We began with a 66-residue minibinder against a bacterial DUF664 domain-containing protein. Every binding effect in this talk was computed, and none was measured at the bench.

The target chain: MLAIDDLRTLFRFNAWANDRTRRAVASLPEEKLYIDMKNSFGSIHGTLVHLVGAEDIWLQRLNGADPGVFMTPSAYATWNSVESKWMEVEAGHAAFIAAMPDGTLDRTLTFHNMKGELVSQKVWMALQHLVNHSTYHRGQVTTLVRQAGGTPVGTDLILFYRQHGV

The starting binder: MEKFSENYKFYKKLFKKLGVKDKESAFEFIYKFKKERKGGFSENYKKFKKEFPNITKDDLFLIKSI

Predicted complex (target, then binder):
């Protein structure tokens, strides 16, 4: 079971990795974000909307929204709109993590999933999953940035630990 | 009363739009999508649009997030 300080460290990592990912994406001409890369979410843009959307829906659930509002590519059609929403969501997670009362990690979060099922999830598991899920999709974005002719950046967890004296 | 509860206005609207009337039909739709999701997003959208003419790209995007 992860301690609260371990999860706080993981969320600092997540923000650090997201910042590096945003910089890599911003270095591309914006039209490159919409090229059909024949991947699961279609393009760099689609992959980013999914990545940010997952961080966003978990924040909504943690704050008691059910059902939450899911991000869609048409609602966040530009890089500026994706980047702005990403910064907002990231600030929301930072605030949640900073303000968590004792015992929050062991509490059960209950919500309806996309299939309409009522599910229960321990808060610490949801938070750990969020960082893991974003790491998975940042890996996809890194590859897509390279394939689009950009310069990918390293976002490995161990790089973060080394840079921050852990 | 396990169909679409009041708390699922968004999902209820989506599945109703696609012709999915209840939870079991929704699971059949998702299973079919999972079974047929080879290729990229555009190929999958074209395929599902033939079976579900009212599906939008945003609809399929959201279903993939399951």
């Amino acid at each position: 079971m992860l301690a609260i300080d371990d999860l706080r460290t993981l969320f600092r990592f997540n923000a650090w990795a997201n910042d590096r990912t945003r910089r890599a994406v911003a270095s591309l001409p914006e039209e490159k974000l919409y090229i059909d890369m024949k991947n699961s979410f279609g393009s760099i843009h689609g992959t980013l909307v999914h990545l940010v959307g997952a961080e966003d829906i978990w924040l909504q659930r943690l704050n008691g929204a059910d059902p939450g509002v899911f991000m869609t590519p048409s609602a966040y059609a530009t890089w500026n709109s994706v980047e702005s929403k990403w910064m907002e969501v990231e600030a929301g997670h930072a605030a949640f993590i900073a303000a968590m009362p004792d015992g929050t990690l062991d509490r059960t979060l209950t919500f309806h999933n996309m299939k309409g099922e009522l599910v229960s999830q321990k808060v610490w598991m949801a938070l750990q999953h969020l960082v893991n899920h974003s790491t998975y999709h940042r890996g996809q974005v890194t590859t897509l940035v390279r394939q689009a002719g950009g310069t990918p950046v390293g976002t490995d967890l161990i790089l973060f630990y080394r840079q921050h004296g852990v | 009363m396990e169909k679409f509860s009041e708390n699922y206005k968004f999902y209820k609207k989506l599945f109703k739009k696609l012709g999915v009337k209840d939870k079991e039909s929704a699971f059949e739709f998702i299973y079919k999508f999972k079974k047929e999701r080879k290729g990229g997003f555009s190929e999958n959208y074209k395929k599902f649009k033939k079976e579900f003419p009212n599906i939008t790209k945003d609809d399929l995007f959201l279903i993939k997030s399951i």

The starting design was modelled as a small bundle of four helices. From helix 1, the binder's Y8 and Y11 lay against the target's H112, G116, F70 and M114. Helix 3 put the binder's F41 beside the target's F41 and G42. Helix 4 did the most: D58 hydrogen-bonded with the target's T72 and S74, F61 filled a pocket lined by F41, G46, V49, H50 and P73, L62 covered F70 and T72, and K64 reached S40 and F41. From here, each step was compared with the current lead, the best design up to that point.

## Step 1: F4E

The first swap was F to E at position 4, in the loop before helix 1. In silico, it should not noticeably alter affinity for the target. Neither side chain had a steady target contact, so the swap had little to disturb. K64 did lose its hydrogen bond to the backbone of the target's S40, with no clear cost. The start remained the current lead.

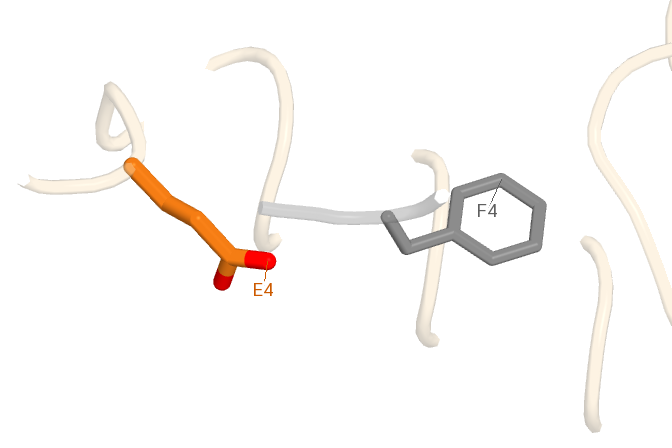
F4E on the binder, old side chain gray and new one orange, with no target residue close enough to be drawn in blue. Only one of the repeated predictions is pictured each time, with dashes for its possible hydrogen bonds; only those that persist from model to model count as bonds in the text.

## Step 2: D58E and L62K

Next came two helix 4 swaps together, D to E at position 58 and L to K at position 62. The pair: predicted to be a far worse binder. D58 had bonded to T72 and S74, while L62 had packed against F70 and T72. The variant could not be placed reliably on the target, so it had no new contacts to read. A charged lysine probably suits the greasy surface of F70 poorly, but the pair doesn't tell us which swap did the harm. The lead stayed put.

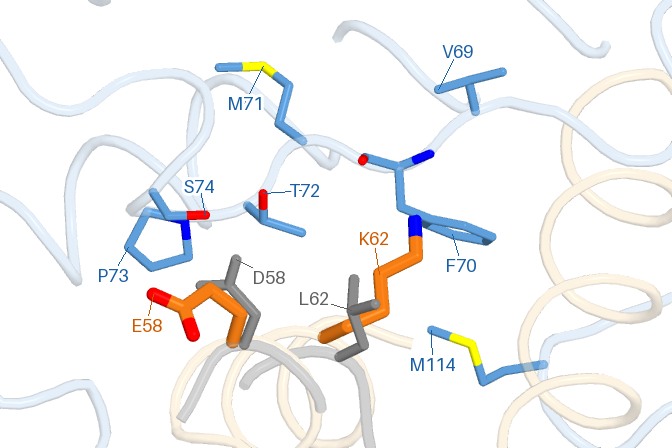
D58E and L62K laid onto the earlier design's pose, near the target's F70, T72 and S74.

## Step 3: K64M

Then K became M at position 64, near the end of helix 4. Predicted binding strength for this variant seemed higher than for the current lead. K64 had hydrogen-bonded to S40, through both its side chain and its backbone, and had packed on S40 and F41. M64 gave up those bonds but kept the packing. The likely reason is that an uncharged, greasy side chain sits more comfortably against the target's F41. The binder also shifted a little, and its F61 now touched T72. K64M was carried forward as the new current lead.

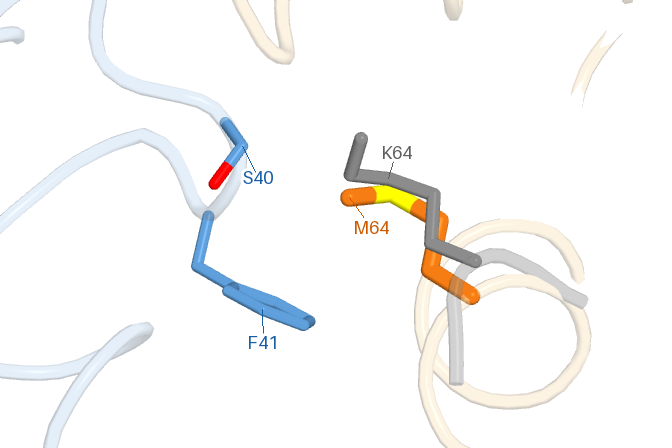
K64M beside the target's S40 and F41.

## Step 4: Y11E and F61V

Two aromatics were swapped at once, Y to E at position 11 and F to V at position 61. For this variant, binding to the target probably deteriorates sharply. Y11 had packed on M114, and E11 only grazed it. F61 had touched six target residues, and V61 kept just F41 and P73. Valine is smaller and not aromatic, so it probably left much of that pocket empty. New contacts from Y8 and F27 didn't make up the difference, and the two swaps can't be judged separately. The lead was unchanged.

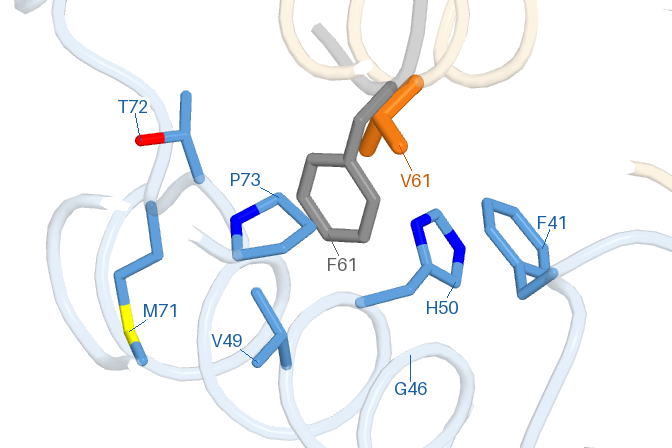
F61V in the pocket formed by the target's F41, G46, V49, H50, T72 and P73.

## Step 5: D58L and I66R

This step paired D to L at position 58 with I to R at position 66, in the tail after helix 4. It seems that the pair, when placed in the current lead, is strongly unfavorable to predicted binding. D58 had held T72 and S74, and I66 had packed on F70. Once again the modelled complex was too uncertain to show where the new side chains went. Leucine can't form the side-chain hydrogen bonds that aspartate made, which may be part of the loss, though arginine changed too. The lead stood.

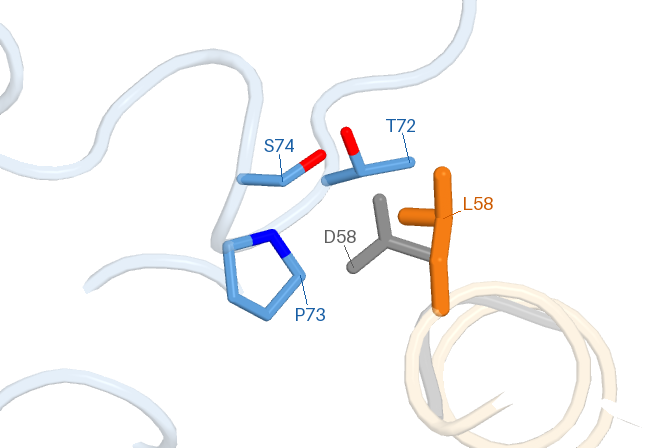
D58L laid onto the earlier design's pose, near the target's T72, P73 and S74.

## Step 6: D58G

Here position 58 was changed alone, from D to G. Carrying this swap, the binder is probably a far weaker one than the current lead. Glycine has no side chain to bond with T72 and S74, and the model again lost its firm placement on the target. This time no second swap could share the blame, so the aspartate itself appears to matter. The lead didn't change.

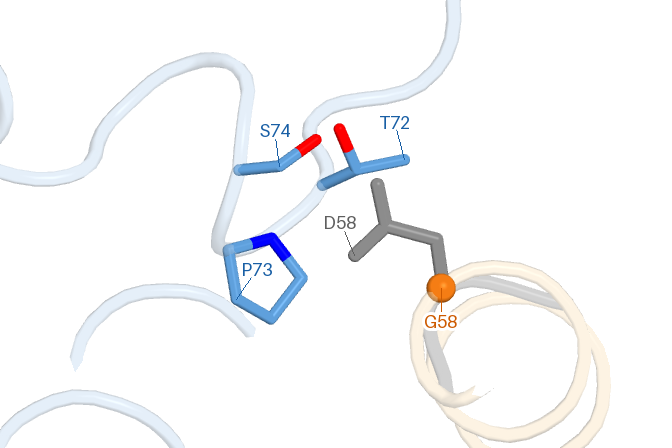
D58G laid onto the earlier design's pose, near the target's T72, P73 and S74.

## Step 7: S5E and N7K

We moved to the front of the binder, with S to E at position 5 and N to K at position 7. In silico, the two together should lower affinity for the target. S5 had hydrogen-bonded with H112 through both its backbone and its side chain, and E5 had no steady contact at all. N7 had only brushed its neighbors, and K7 did no better. Losing the H112 bonds probably hurt, though K7 may have contributed. The lead was kept.

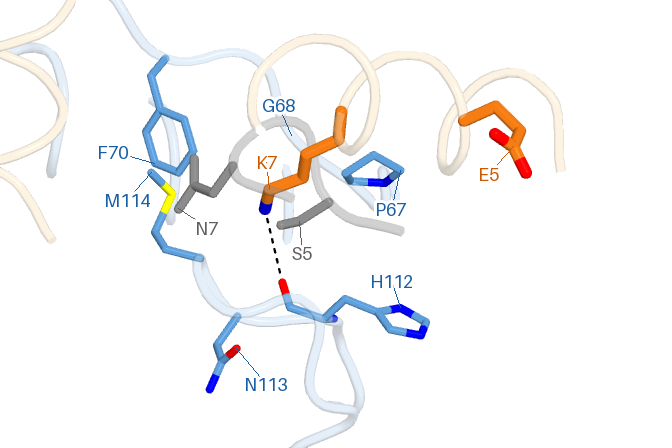
S5E and N7K near the target's P67, F70, H112 and M114.

## Step 8: S42P and F61Y

The next pair was S to P at position 42, in helix 3, and F to Y at position 61. The pair: predicted to be a much worse binder. S42 had hydrogen-bonded to the target's D36, and P42 could only pack against it. Y61 kept most of the pocket and even gained hydrogen bonds to the backbone of G46 and H50, but it lost T72. One possible reason is that tyrosine's added hydroxyl fits poorly in a pocket that had held a plain phenyl ring. The proline could equally be at fault. The lead held.

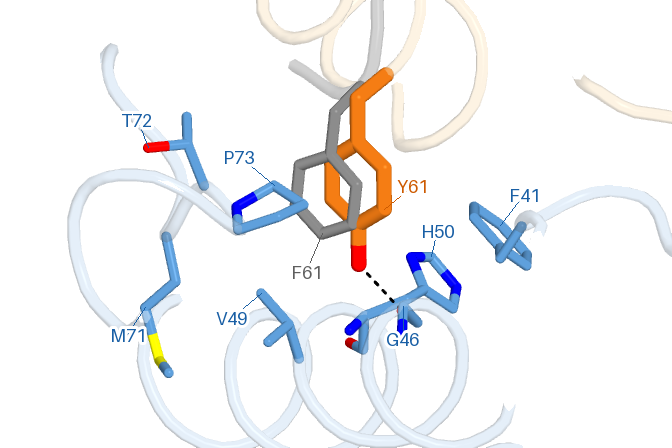
F61Y in the pocket with the target's F41, G46, V49, H50 and P73.

## Step 9: S5G and N7I

Positions 5 and 7 came up again, now as S to G and N to I. Predicted binding strength for this variant seems higher than for the current lead. G5 gave up the hydrogen bonds with H112 and made only faint contact. I7, however, packed on F70 and M114, where N7 had merely brushed past. A greasy side chain probably suits those two residues better than a polar one. Nearby, E6 gained a backbone hydrogen bond to D66. The swaps arrived together, so neither gets sole credit. Both were carried forward, alongside M64, in the new current lead.

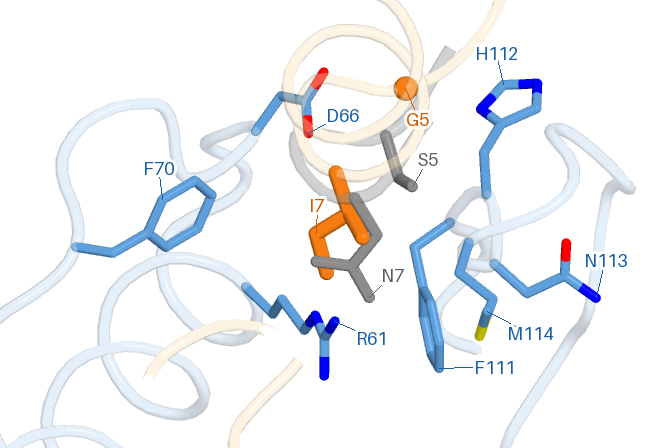
S5G and N7I near the target's D66, F70, H112 and M114.

## Step 10: I66F

At position 66, I was replaced by F. For this variant, predicted binding to the target probably persists about unchanged. F66 kept the contact with F70 and added I57, as a larger side chain might. Meanwhile E6 lost its contacts with D66 and G68, so gains at one end may have been offset at the other. The lead stayed as it was.

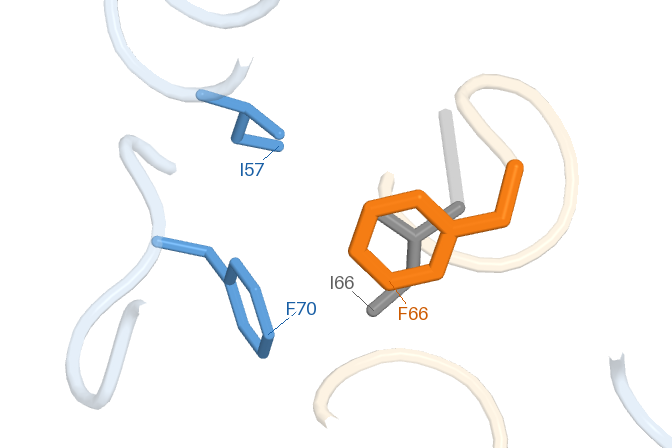
I66F against the target's I57 and F70.

## Step 11: F41V

In helix 3, F was swapped for V at position 41. It seems that this swap, when placed in the current lead, is very unfavorable to predicted binding. The binder's F41 had packed on the target's F41 and G42, with a backbone-to-backbone bond to N39. V41 still packed on the target's F41, but it lost G42, and its backbone bond moved to S40. The smaller, non-aromatic side chain probably covered too little of this surface. The lead survived.

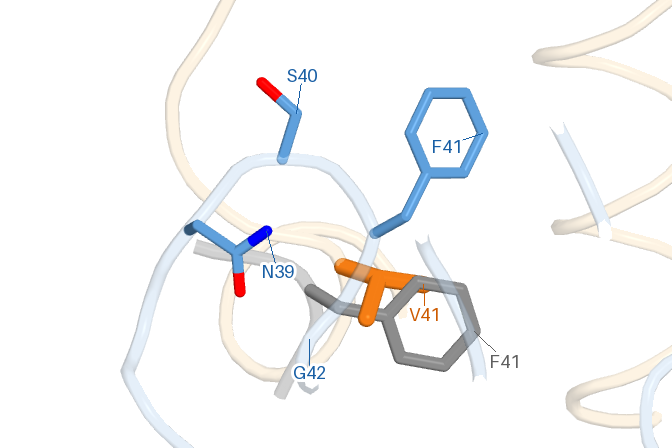
F41V on the binder beside the target's N39, S40, F41 and G42.

## Step 12: G5E

Position 5 then went from G to E, on its own. Carrying this swap, the binder is probably far weaker than the current lead. G5 had barely met D66 and H112, while E5 met nothing steadily. The binder shifted, and E6 lost its contacts with D66 and P67. A likely reason is that another negative charge so close to D66 was unwelcome. The lead remained.

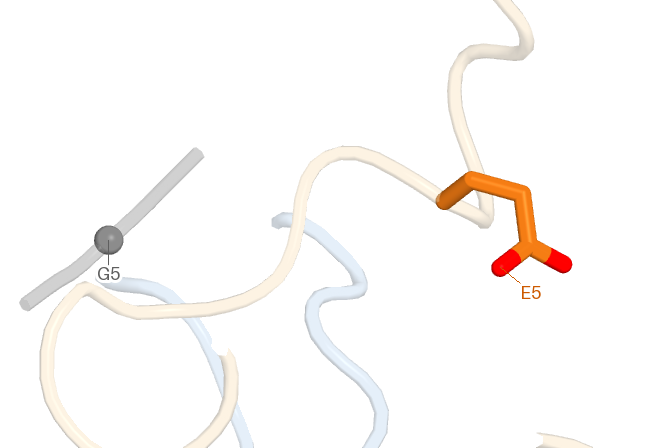
G5E on the binder, with no target residue close enough to be drawn.

## Step 13: F4E and M64I

F to E at position 4 returned, this time with M to I at position 64. In silico, the pair should leave affinity for the target about where it was. E4 now packed on H112 and formed a backbone-to-backbone bond with G116. I64 kept F41 but lost S40. Both residues at 64 are greasy, which may be why so little changed, although a gain from one swap could be hiding a loss from the other. The lead carried on.

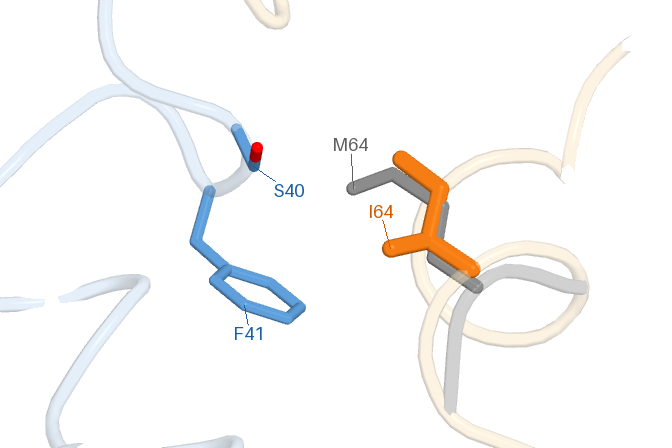
M64I beside the target's S40 and F41.

## Step 14: K34F

In helix 2, K became F at position 34. The swap: predicted to be a worse binder. K34 had only skimmed M114, and F34 made no steady contact. The losses were elsewhere: I7 came off F70, Y8 off M114 and E6 off G68. Why a swap at 34 would cause that, the contacts don't say. The lead was retained.

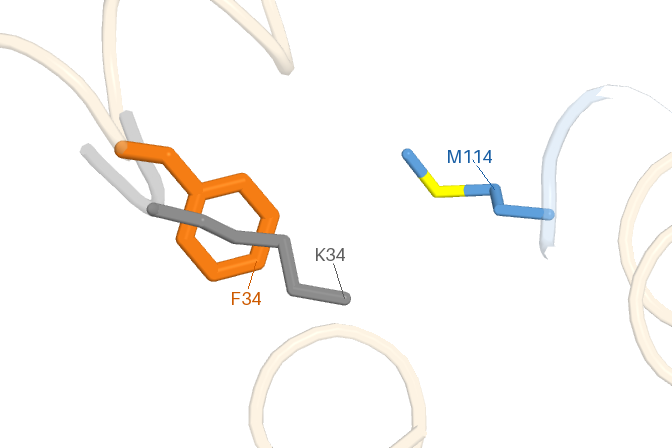
K34F near the target's M114.

## Step 15: E6S

At position 6, at the start of helix 1, E was exchanged for S. Predicted binding strength seems about level with the current lead. E6 had packed on D66, P67 and G68 and bonded to D66 through its backbone, despite their like charges. S6 lost that packing, but its side chain bonded to the backbone of D66 and P67. Relief from the charge clash may have balanced the lost contact. The lead was not replaced.

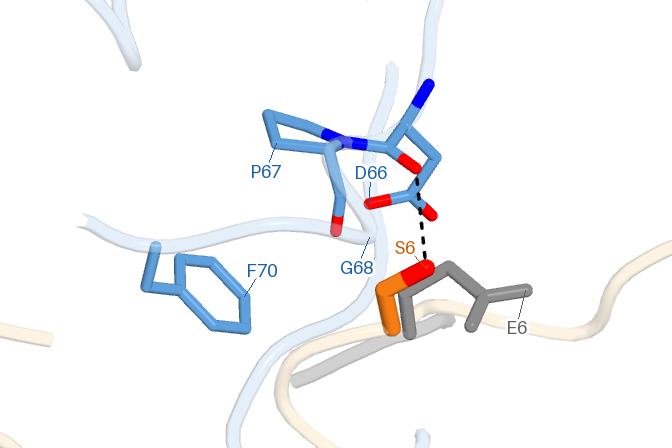
E6S near the target's D66, P67 and G68.

## Step 16: F10V

The last swap was F to V at position 10, in helix 1. For this variant, predicted binding to the target probably deteriorates badly. F10 had only grazed F70, and V10 lost even that, while E6 let go of D66 and G68. So small a direct contact doesn't account for so large a drop. The smaller side chain may have disturbed the binder itself, but that is a guess.

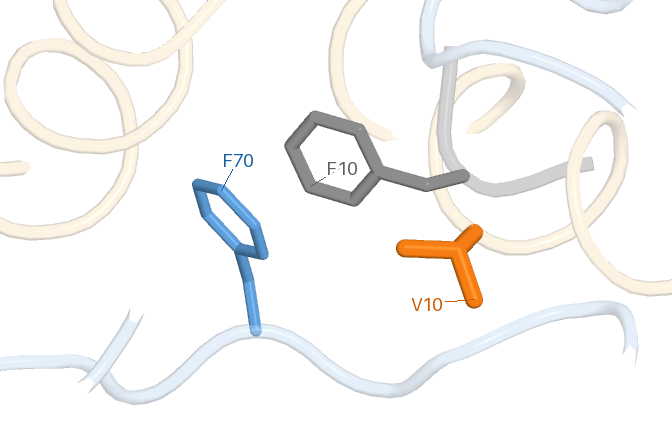
F10V near the target's F70.

## The design we ended with

The final lead was the start plus K64M, S5G and N7I, and it was predicted to bind far better than the start.

The final binder: MEKFGEIYKFYKKLFKKLGVKDKESAFEFIYKFKKERKGGFSENYKKFKKEFPNITKDDLFLIMSI

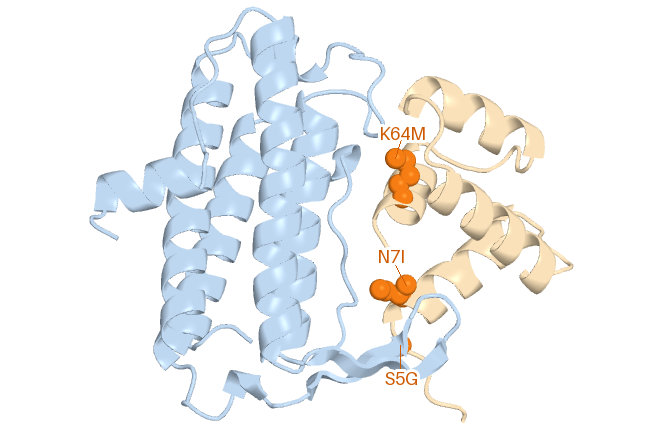
The whole final complex, target in pale blue and binder in pale orange, with the side chains that differ from the start as orange spheres.

## What this target wants

The predictions favored an aspartate at 58 to hold T72 and S74. Glycine alone failed there, and glutamate and leucine failed in pairs. They also favored phenylalanine at 41, against the target's own F41 and G42, and at 10, for reasons the contacts left open. Phenylalanine at 61 looked best for the pocket around V49 and H50, though valine and tyrosine were tried only alongside other swaps.

Around F70 and M114, greasy side chains looked right. Isoleucine at 7 came in with a winning pair, and L62 and Y11 were lost only in losing pairs. At 64, near S40 and F41, methionine beat lysine, and isoleucine seemed tolerable. Position 5 favored something small and uncharged, since glutamate did poorly there twice, once on its own. Positions 4, 6 and 66 were more forgiving, though arginine at 66 was part of a failed pair.

What to avoid, then, is trimming the key aromatics, replacing D58, or adding an acid at position 5, close to D66.